# Side-chain choices in a minibinder for the glycine cleavage H protein

The target is the glycine cleavage system H protein from Cellvibrionales, a lipoyl carrier that shuttles intermediates between the enzymes that break down glycine.

Target sequence: MSNVKYTESHEWFSVDGDEVTVGITDFAQSQLGDVVFVELPEEGAELAAGDEVAVIESVKAAGDISLPFAATVVAINGALPDDPELVNSDPMGEGWFMRVRPQNPADLDQLLSADAYTALIDGE

Starting binder, 74 residues: SEREIRYLRRIIAKLERTLQRNIDSRAAAAEGARESGGADRREFERRHATFTRNIRLTKYAIGNREEQLAEALQ

Folding the sequences together gives this model.
Amino acid sequence: MSNVKYTESHEWFSVDGDEVTVGITDFAQSQLGDVVFVELPEEGAELAAGDEVAVIESVKAAGDISLPFAATVVAINGALPDDPELVNSDPMGEGWFMRVRPQNPADLDQLLSADAYTALIDGE
Amino acid sequence: SEREIRYLRRIIAKLERTLQRNIDSRAAAAEGARESGGADRREFERRHATFTRNIRLTKYAIGNREEQLAEALQ
């Protein structure tokens, strides 16, 4: 079973110990279209719950990543500035955006399971 | 609205900077290819192709936002 959690805003969160890898889902990238630019936070940044932490620009639309919990940025995906197409081609693999350390791990319990997220996008 | 116009102008400016960065990166990759052979040259050529695609898509993105801005200014 996947240890990936989701939001209604189409972010995915892959939990590995006290670190969480963050990106956008296959559904989200399909709605955005061809990504041309991403804006990532700085490593070490302290993010508040609800902050817009990354910006995504595609040929036709804009998107963002917001975290529903406070966290510290521990790594960013340095490949994305030159290869934003990774967000489209491998959104849940090489197209990851950042790794963060949540201030309170219990906040992850509010995130959607894979089944709940599947039901959400099927209703769209 | 004035908020939408300010947003569109800001995004267009970001996209124009992204376009220029890709143009510069493509020029650097072309120079690297001219100065290299074998596997190194092939890697520079792959990068050149990536930046060429990025340039094309970014120009298209700018055009879409400029159309939206023109509509908002009416």
């Amino acid at each position: 079973m996947s240890n990936v959690k989701y939001t209604e805003s189409h972010e995915w969160f892959s939990v590995d110990g006290d670190e969480v890898t963050v990106g956008i889902t296959d559904f989200a990238q399909s709605q955005l279209g061809d990504v041309v630019f991403v804006e990532l936070p700085e490593e070490g940044a302290e993010l508040a719950a609800g902050d817009e932490v990354a910006v995504i620009e595609s040929v036709k639309a804009a998107g963002d990543i917001s975290l529903p919990f406070a966290a510290t940025v521990v790594a960013i995906n340095g490949a994305l500035p030159d290869d934003p197409e990774l967000v489209n081609s491998d959104p849940m693999g090489e197209g990851w955006f950042m790794r963060v350390r949540p201030q309170n791990p219990a906040d992850l319990d509010q995130l959607l399971s894979a089944d709940a997220y599947t039901a959400l996008i099927d209703g769209e | 609205s004035e908020r939408e116009i300010r947003y569109l102008r800001r995004i267009i400016a970001k996209l124009e900077r992204t376009l220029q960065r890709n143009i510069d990166s493509r020029a650097a990759a072309a120079e690297g290819a001219r100065e290299s052979g074998g596997a190194d040259r092939r890697e520079f050529e792959r990068r050149h192709a990536t930046f060429t695609r990025n340039i094309r898509l970014t120009k298209y993105a700018i055009g879409n936002r400029e159309e939206q801005l023109a509509e908002a200014l009416q």

The site on the target is strongly acidic. Asp34, Glu39, Glu57, Asp82, Asp83 and Glu85 supply the charge, while Val36, Phe37, Val59, Pro81 and Pro84 offer nonpolar surface. The strand carrying Glu57 runs into a loop, Val59 to Ala61, whose backbone is available for hydrogen bonds. The binder meets this surface with two helices.

The structures are models, and every verdict on binding is a prediction from scoring them, not a measurement. Each variant is made from the best design so far and compared with it.

## His48 to Met

His48, on the binder's second helix, has no lasting contact with the target. With Met in its place, the variant comes out about level in the prediction. Met finds no steady partner either, which probably explains the indifference, and His48 stays.

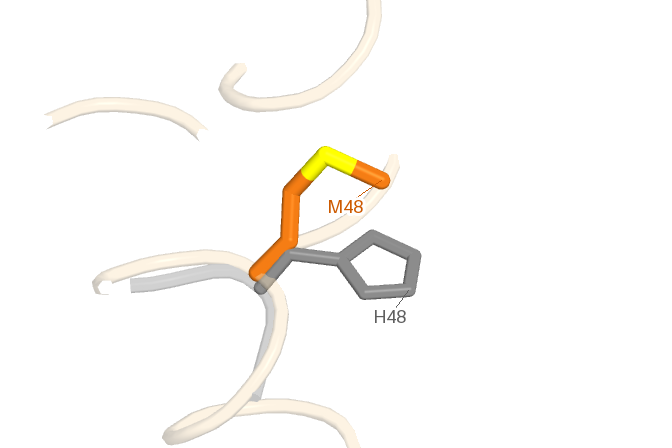
His48 to Met, with no target residue near enough to draw; close-ups show the old side chain in gray, the new one in orange and any target residues in blue. Each close-up shows one of several predicted models, with close polar atoms joined by dashes; the text counts only contacts that most of the models share.

## Leu15 to Met and Arg65 to Met

Leu15, on the first helix, grazes the target's Val36. Arg65, on the second, forms a salt bridge with target Glu57 and hydrogen bonds to the backbone of Ser58, Val59 and Ala61. Changing both to Met is far inferior by the score, and no reliable binding pose emerges. Losing the arginine's polar network is a plausible cause, but the two mutations cannot be separated here.

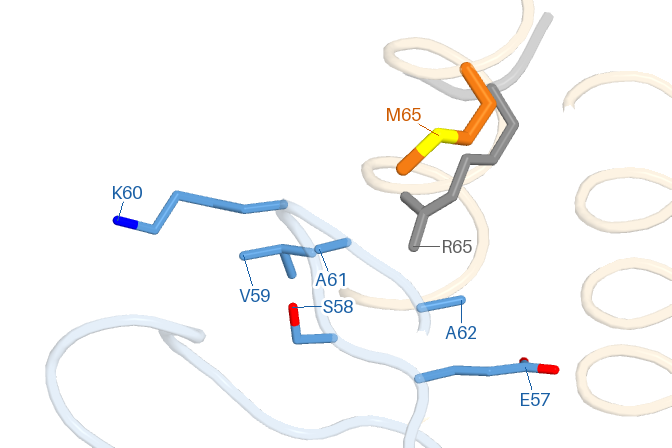
Arg65 to Met, shown with the target segment from Glu57 to Ala62.

## Arg65 to Leu and Ala70 to Arg

Leu replaces the arginine that holds target Glu57 and the adjoining loop, while Ala70, which has no steady target contact, becomes Arg. The pair comes out far behind in the prediction, with the binder's placement uncertain. An arginine at position 70 apparently cannot make up for the one removed, although the net charge is preserved.

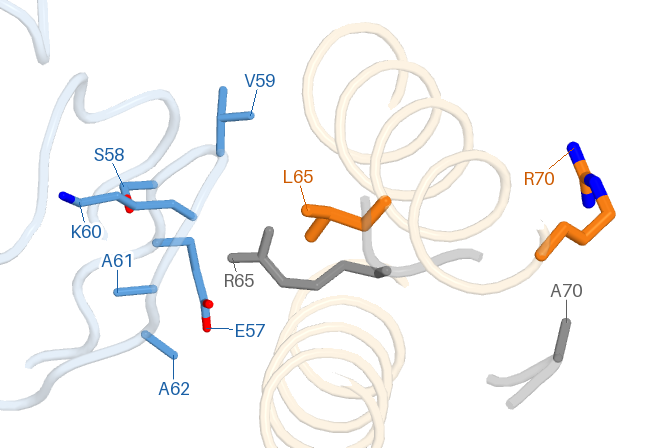
Arg65 to Leu and Ala70 to Arg, with target residues Glu57 through Ala62.

## Arg21 to Tyr

Arg21, on the first helix, only brushes the target's Pro81. The Tyr variant comes out ahead in the prediction and becomes the best design so far. Tyr21 makes a hydrogen bond to target Asp82, suggesting that even on an acidic surface a well-placed neutral donor can be worth more than an unpaired positive charge.

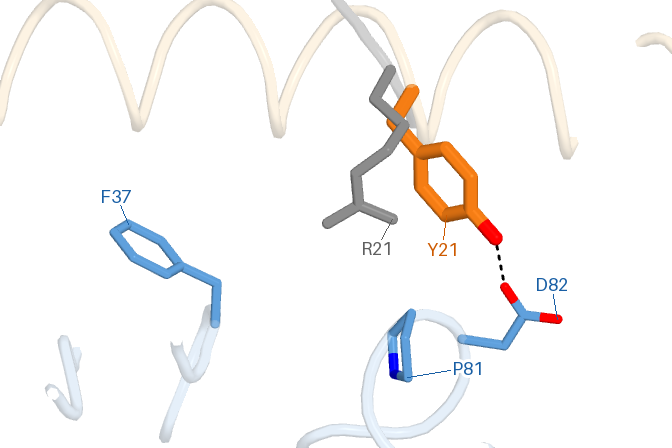
Arg21 to Tyr beside the target's Phe37, Pro81 and Asp82.

## Arg47 to Trp

Arg47, on the second helix, forms a salt bridge with target Asp82 in the starting design, but makes only slight contact once Tyr21 is present. Mutating it to Trp leaves the score essentially unchanged. The indole lies against target Asp82 and Asp83, so added packing may just offset the lost charge. Arg47 is kept.

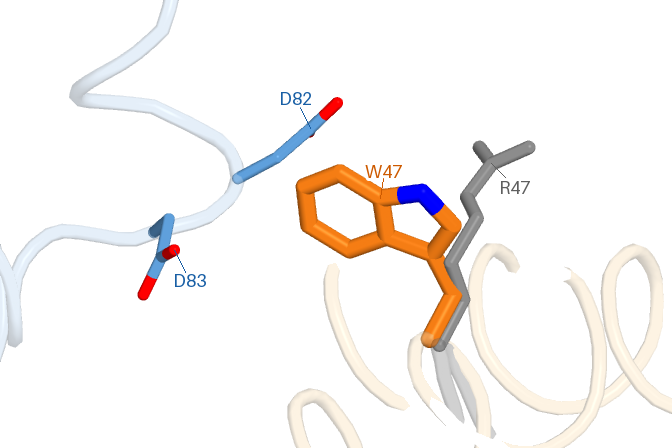
Arg47 to Trp, with the target's Asp82 and Asp83.

## Tyr7 to His and Leu57 to Phe

The binder's Tyr7 hydrogen bonds to target Glu57, and its Leu57 rests against target Asp34 and Val59. With His and Phe in their places, the design is far inferior by the score and yields no trustworthy complex. The shorter His may miss the hydrogen bond, or Phe may crowd the space that Leu fills; either or both could be responsible.

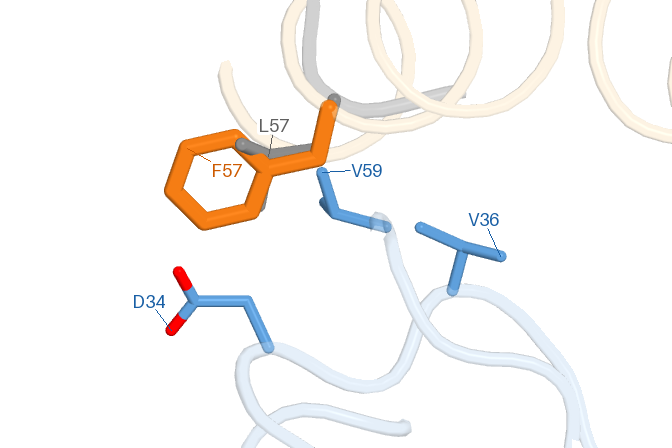
Leu57 to Phe among the target's Asp34, Val36 and Val59.

## Arg53 to Ala

From the second helix, Arg53 forms salt bridges with target Asp34 and Glu85 and also lies along the Glu85 side of the site, packing against that residue. Trimming it to Ala puts the variant far behind in the prediction. The binder cannot be placed with confidence, probably because a methyl group supplies neither the reach nor the charge to link those carboxylates.

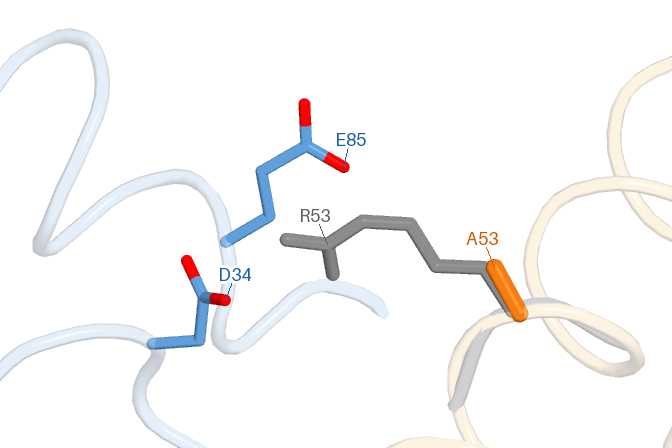
Arg53 to Ala, with the variant laid onto the earlier design's pose beside target Asp34 and Glu85.

## Phe51 to Leu

The binder's Phe51 sits against target Asp82. Leu keeps the position hydrophobic, yet the variant is far inferior by the score and has no dependable pose. The broad, flat ring may be needed to cover this surface or to support the binder's own helices, though the contacts alone do not explain so large a loss.

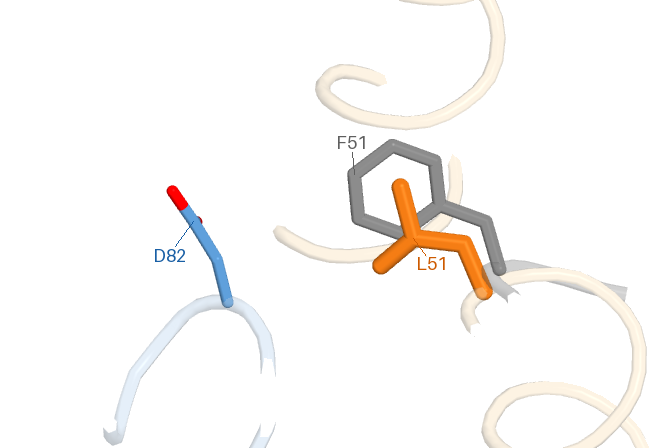
Phe51 to Leu next to the target's Asp82.

## Arg47 to His

Here His replaces the binder arginine that lightly touches target Asp82. This variant comes out behind in the prediction, and His47 makes no persistent target contact. Since Trp is tolerated, the position may benefit from either a long charged side chain or a large packing surface, and a smaller, mostly neutral His offers neither.

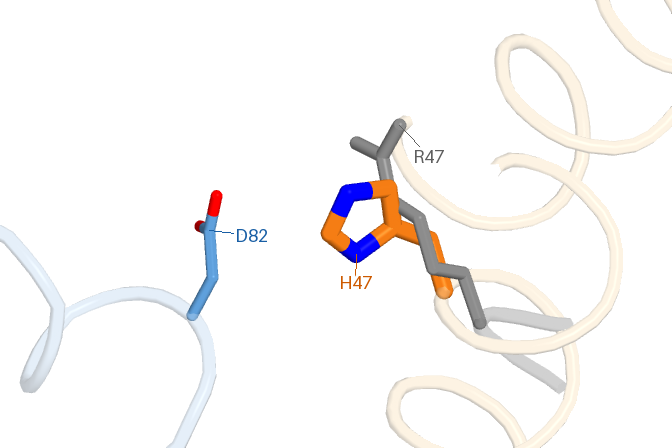
Arg47 to His, with the target's Asp82.

## Thr50 to Asn and Arg65 to Tyr

The binder's Thr50 skims target Asp82 and Asp83, while Arg65 ties Glu57 to the nearby target backbone. By the score, the double mutant is far inferior. Its pose is unresolved, and the effect of Asn50 is unknown, but Tyr cannot reproduce the charge or the spread of hydrogen-bond donors in a guanidinium group.

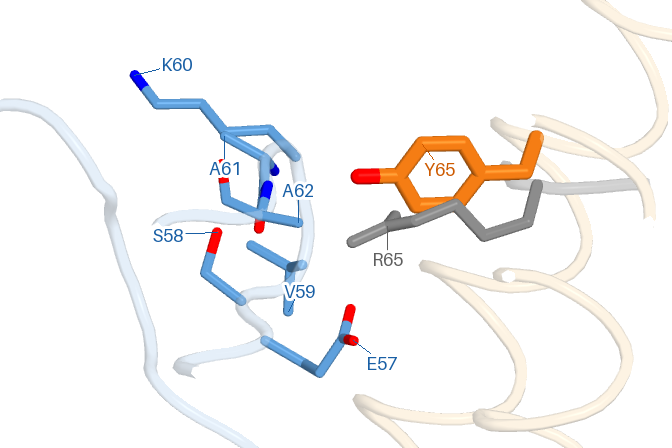
Arg65 to Tyr alongside target residues Glu57 to Ala62.

## Arg65 to Phe

This mutation changes Arg65 alone, removing its salt bridge to target Glu57 and its backbone hydrogen bonds. The variant falls far behind in the prediction, without a convincing bound arrangement. This time the loss belongs to position 65. The likely causes are that Glu57 is left without a positive partner, that the ring fits poorly, or both.

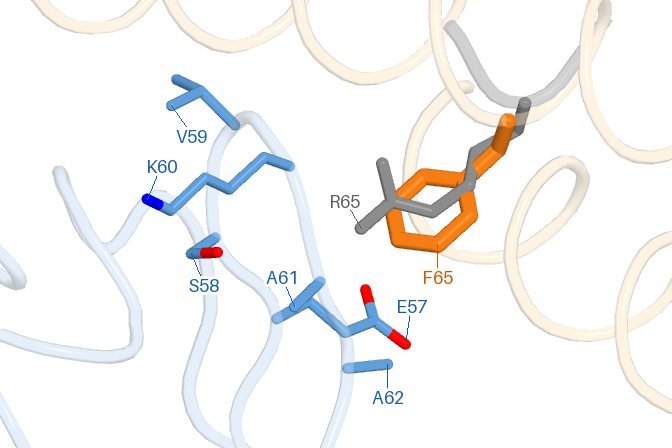
Arg65 to Phe, with the target's Glu57 to Ala62 stretch.

## Ile11 to Arg and Tyr60 to Ile

Ile11, on the first helix, leans on target Glu57, and Tyr60, on the second, makes glancing contact with target Val59. Together the mutations are superior by the score, and both are carried forward.

Arg11 forms a salt bridge with Glu57 and packs against target Ala62, while Ile60 settles onto Val59. The binder's Leu15 now also presses against Glu57, and Tyr7 loses its hydrogen bond to it. Both new pairings make chemical sense, charge with charge and aliphatic with aliphatic, but neither can take the credit alone.

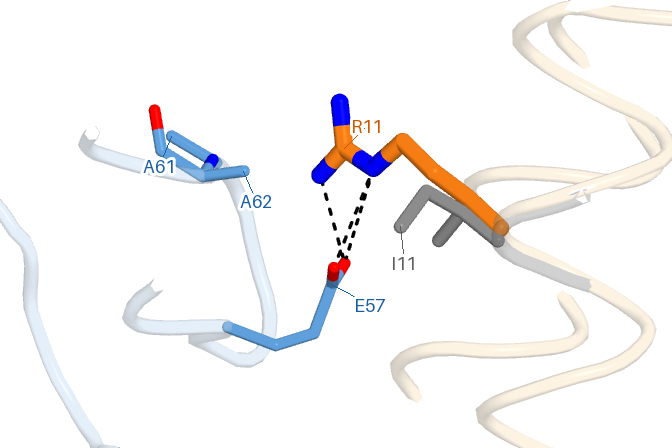
Ile11 to Arg near the target's Glu57, Ala61 and Ala62.

## Arg65 to Ile

Arg65 still bonds to the backbone of target Ser58, Val59 and Ala61, and now shares Glu57 with the binder's Arg11. Replacing it with Ile comes out ahead in the prediction, giving a new best design so far.

Ile65 only grazes Glu57. Arg11 adds packing against that glutamate, and the binder's Lys14 stops packing against target Phe37. A reasonable inference is that Arg11 now satisfies Glu57, making Arg65 dispensable, since all the earlier replacements lacked Arg11. Ile is untested in that earlier setting, however, so its compact, branched shape may matter too.

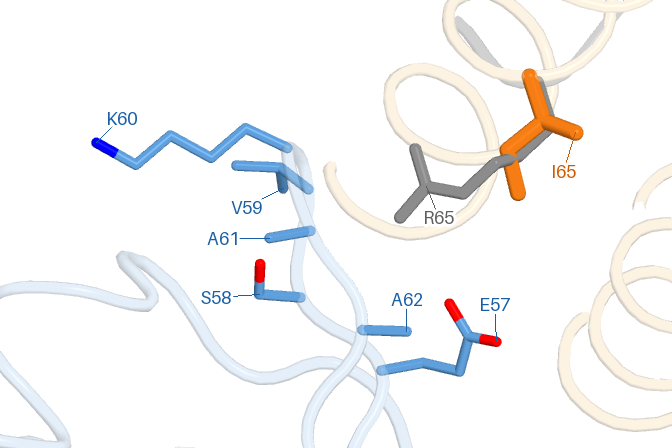
Arg65 to Ile, with target residues Glu57 through Ala62.

## Arg53 to Glu

This mutation reverses the charge of the binder residue that bridges target Asp34 and Glu85. The result is far inferior by the score. Glu53 holds no steady target contact, although Lys14 regains its packing on target Phe37. Repulsion may contribute, but the loss with Ala suggests that removing the arginine is damaging enough.

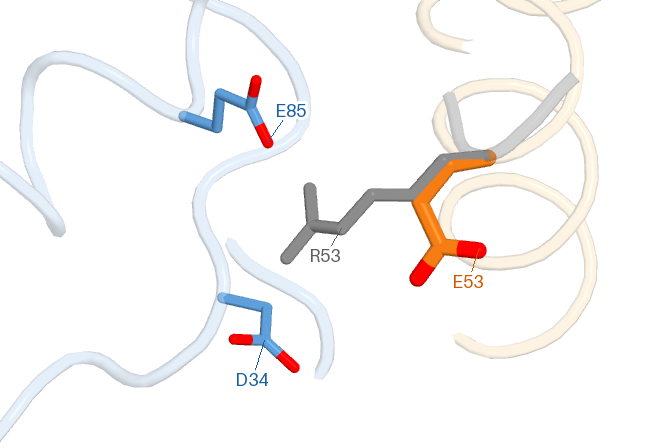
Arg53 to Glu, with the target's Asp34 and Glu85.

## Leu15 to Phe

In the best design so far, Leu15 lies against target Glu57. Enlarging it to Phe leaves the variant far behind in the prediction. There is no reliable pose to inspect, but a rigid ring may be too bulky for the space between the first helix and the target's strands.

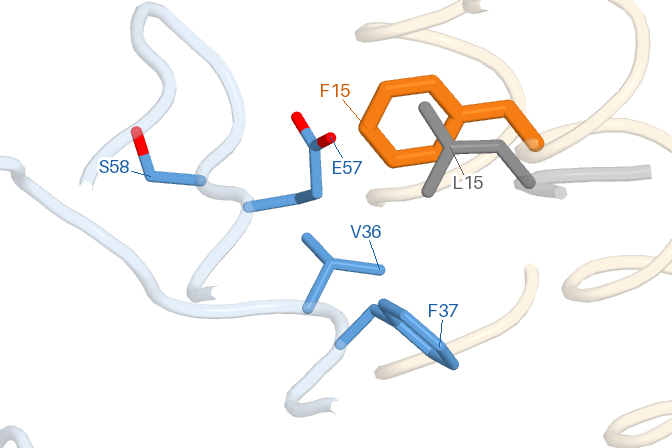
Leu15 to Phe amid the target's Val36, Phe37, Glu57 and Ser58.

## Leu15 to Arg

The same leucine, packed against target Glu57, now becomes Arg. This variant is far inferior by the score, and its placement on the target is uncertain. Despite the nearby carboxylate, the position probably needs a modest nonpolar side chain, since a long charged one is costly to bury.

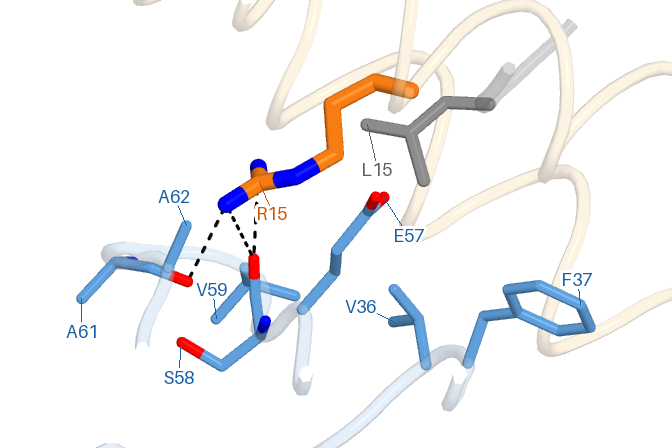
Leu15 to Arg, with target residues including Val36, Phe37, Glu57 and Val59.

## Ala61 to Leu

Ala61, on the second helix, sits directly against target Val59. With Leu there, the design comes out far behind in the prediction and gives no credible complex. The helix probably approaches the loop so closely that there is little room beyond a methyl group, and Ala61 stays.

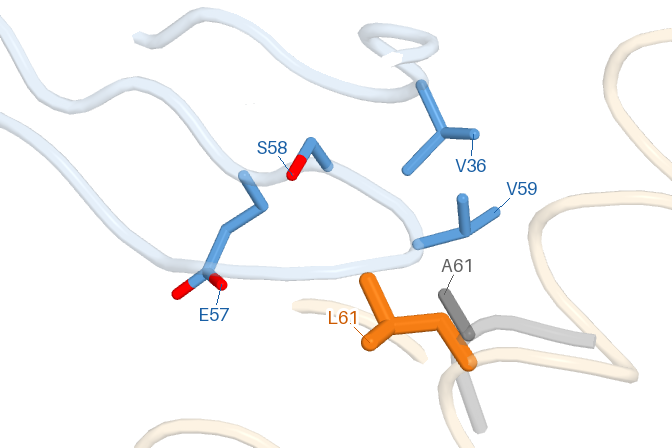
Ala61 to Leu beside the target's Val36, Glu57, Ser58 and Val59.

## The final design and what the target favors

The best design overall carries Ile11 to Arg, Arg21 to Tyr, Tyr60 to Ile and Arg65 to Ile. It comes out far ahead of the start in the prediction, with a confidently modeled interface.

Final sequence: SEREIRYLRRRIAKLERTLQYNIDSRAAAAEGARESGGADRREFERRHATFTRNIRLTKIAIGNIEEQLAEALQ

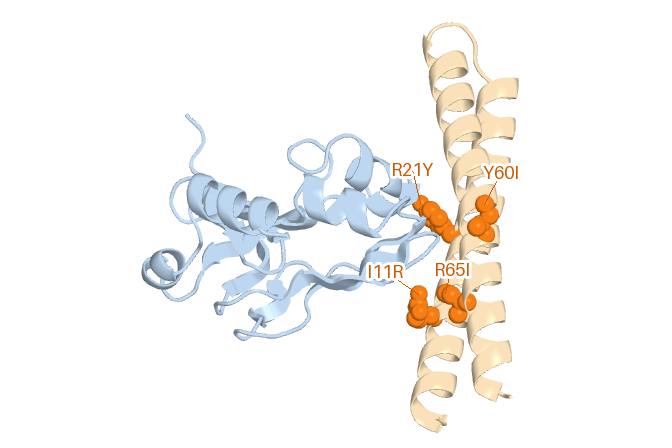
The whole final complex, with the target in pale blue, the binder in pale orange and side chains that differ from the start as orange spheres.

The predictions favor positive charges placed where they can pair with particular target carboxylates: Arg53 with Asp34 and Glu85, and Arg11 with Glu57. Every confidently favored design gives Glu57 an arginine, and Ile65 is favored with Arg11 already present. Around target Asp82, the preference is for aromatic side chains, with Tyr21 hydrogen bonding and packing there and Phe51 packing alongside.

Close packing appears to call for small or medium aliphatic residues: Leu15 against target Glu57, and Ala61 and Leu57 against Val59, although Leu57 is changed only in a double mutant. Other modeled contacts go untested. The binder's Lys14 pairs with target Glu39, Thr18 rests on Phe37, and Asn54 and Asn64 hydrogen bond to the backbone of Asp82 and Val59, respectively.

The predictions disfavor removing or reversing the charge at binder position 53, replacing the ring at 51 with Leu, adding bulk at 15 or 61, putting His at 47, and giving up Arg65 before target Glu57 has another positive partner.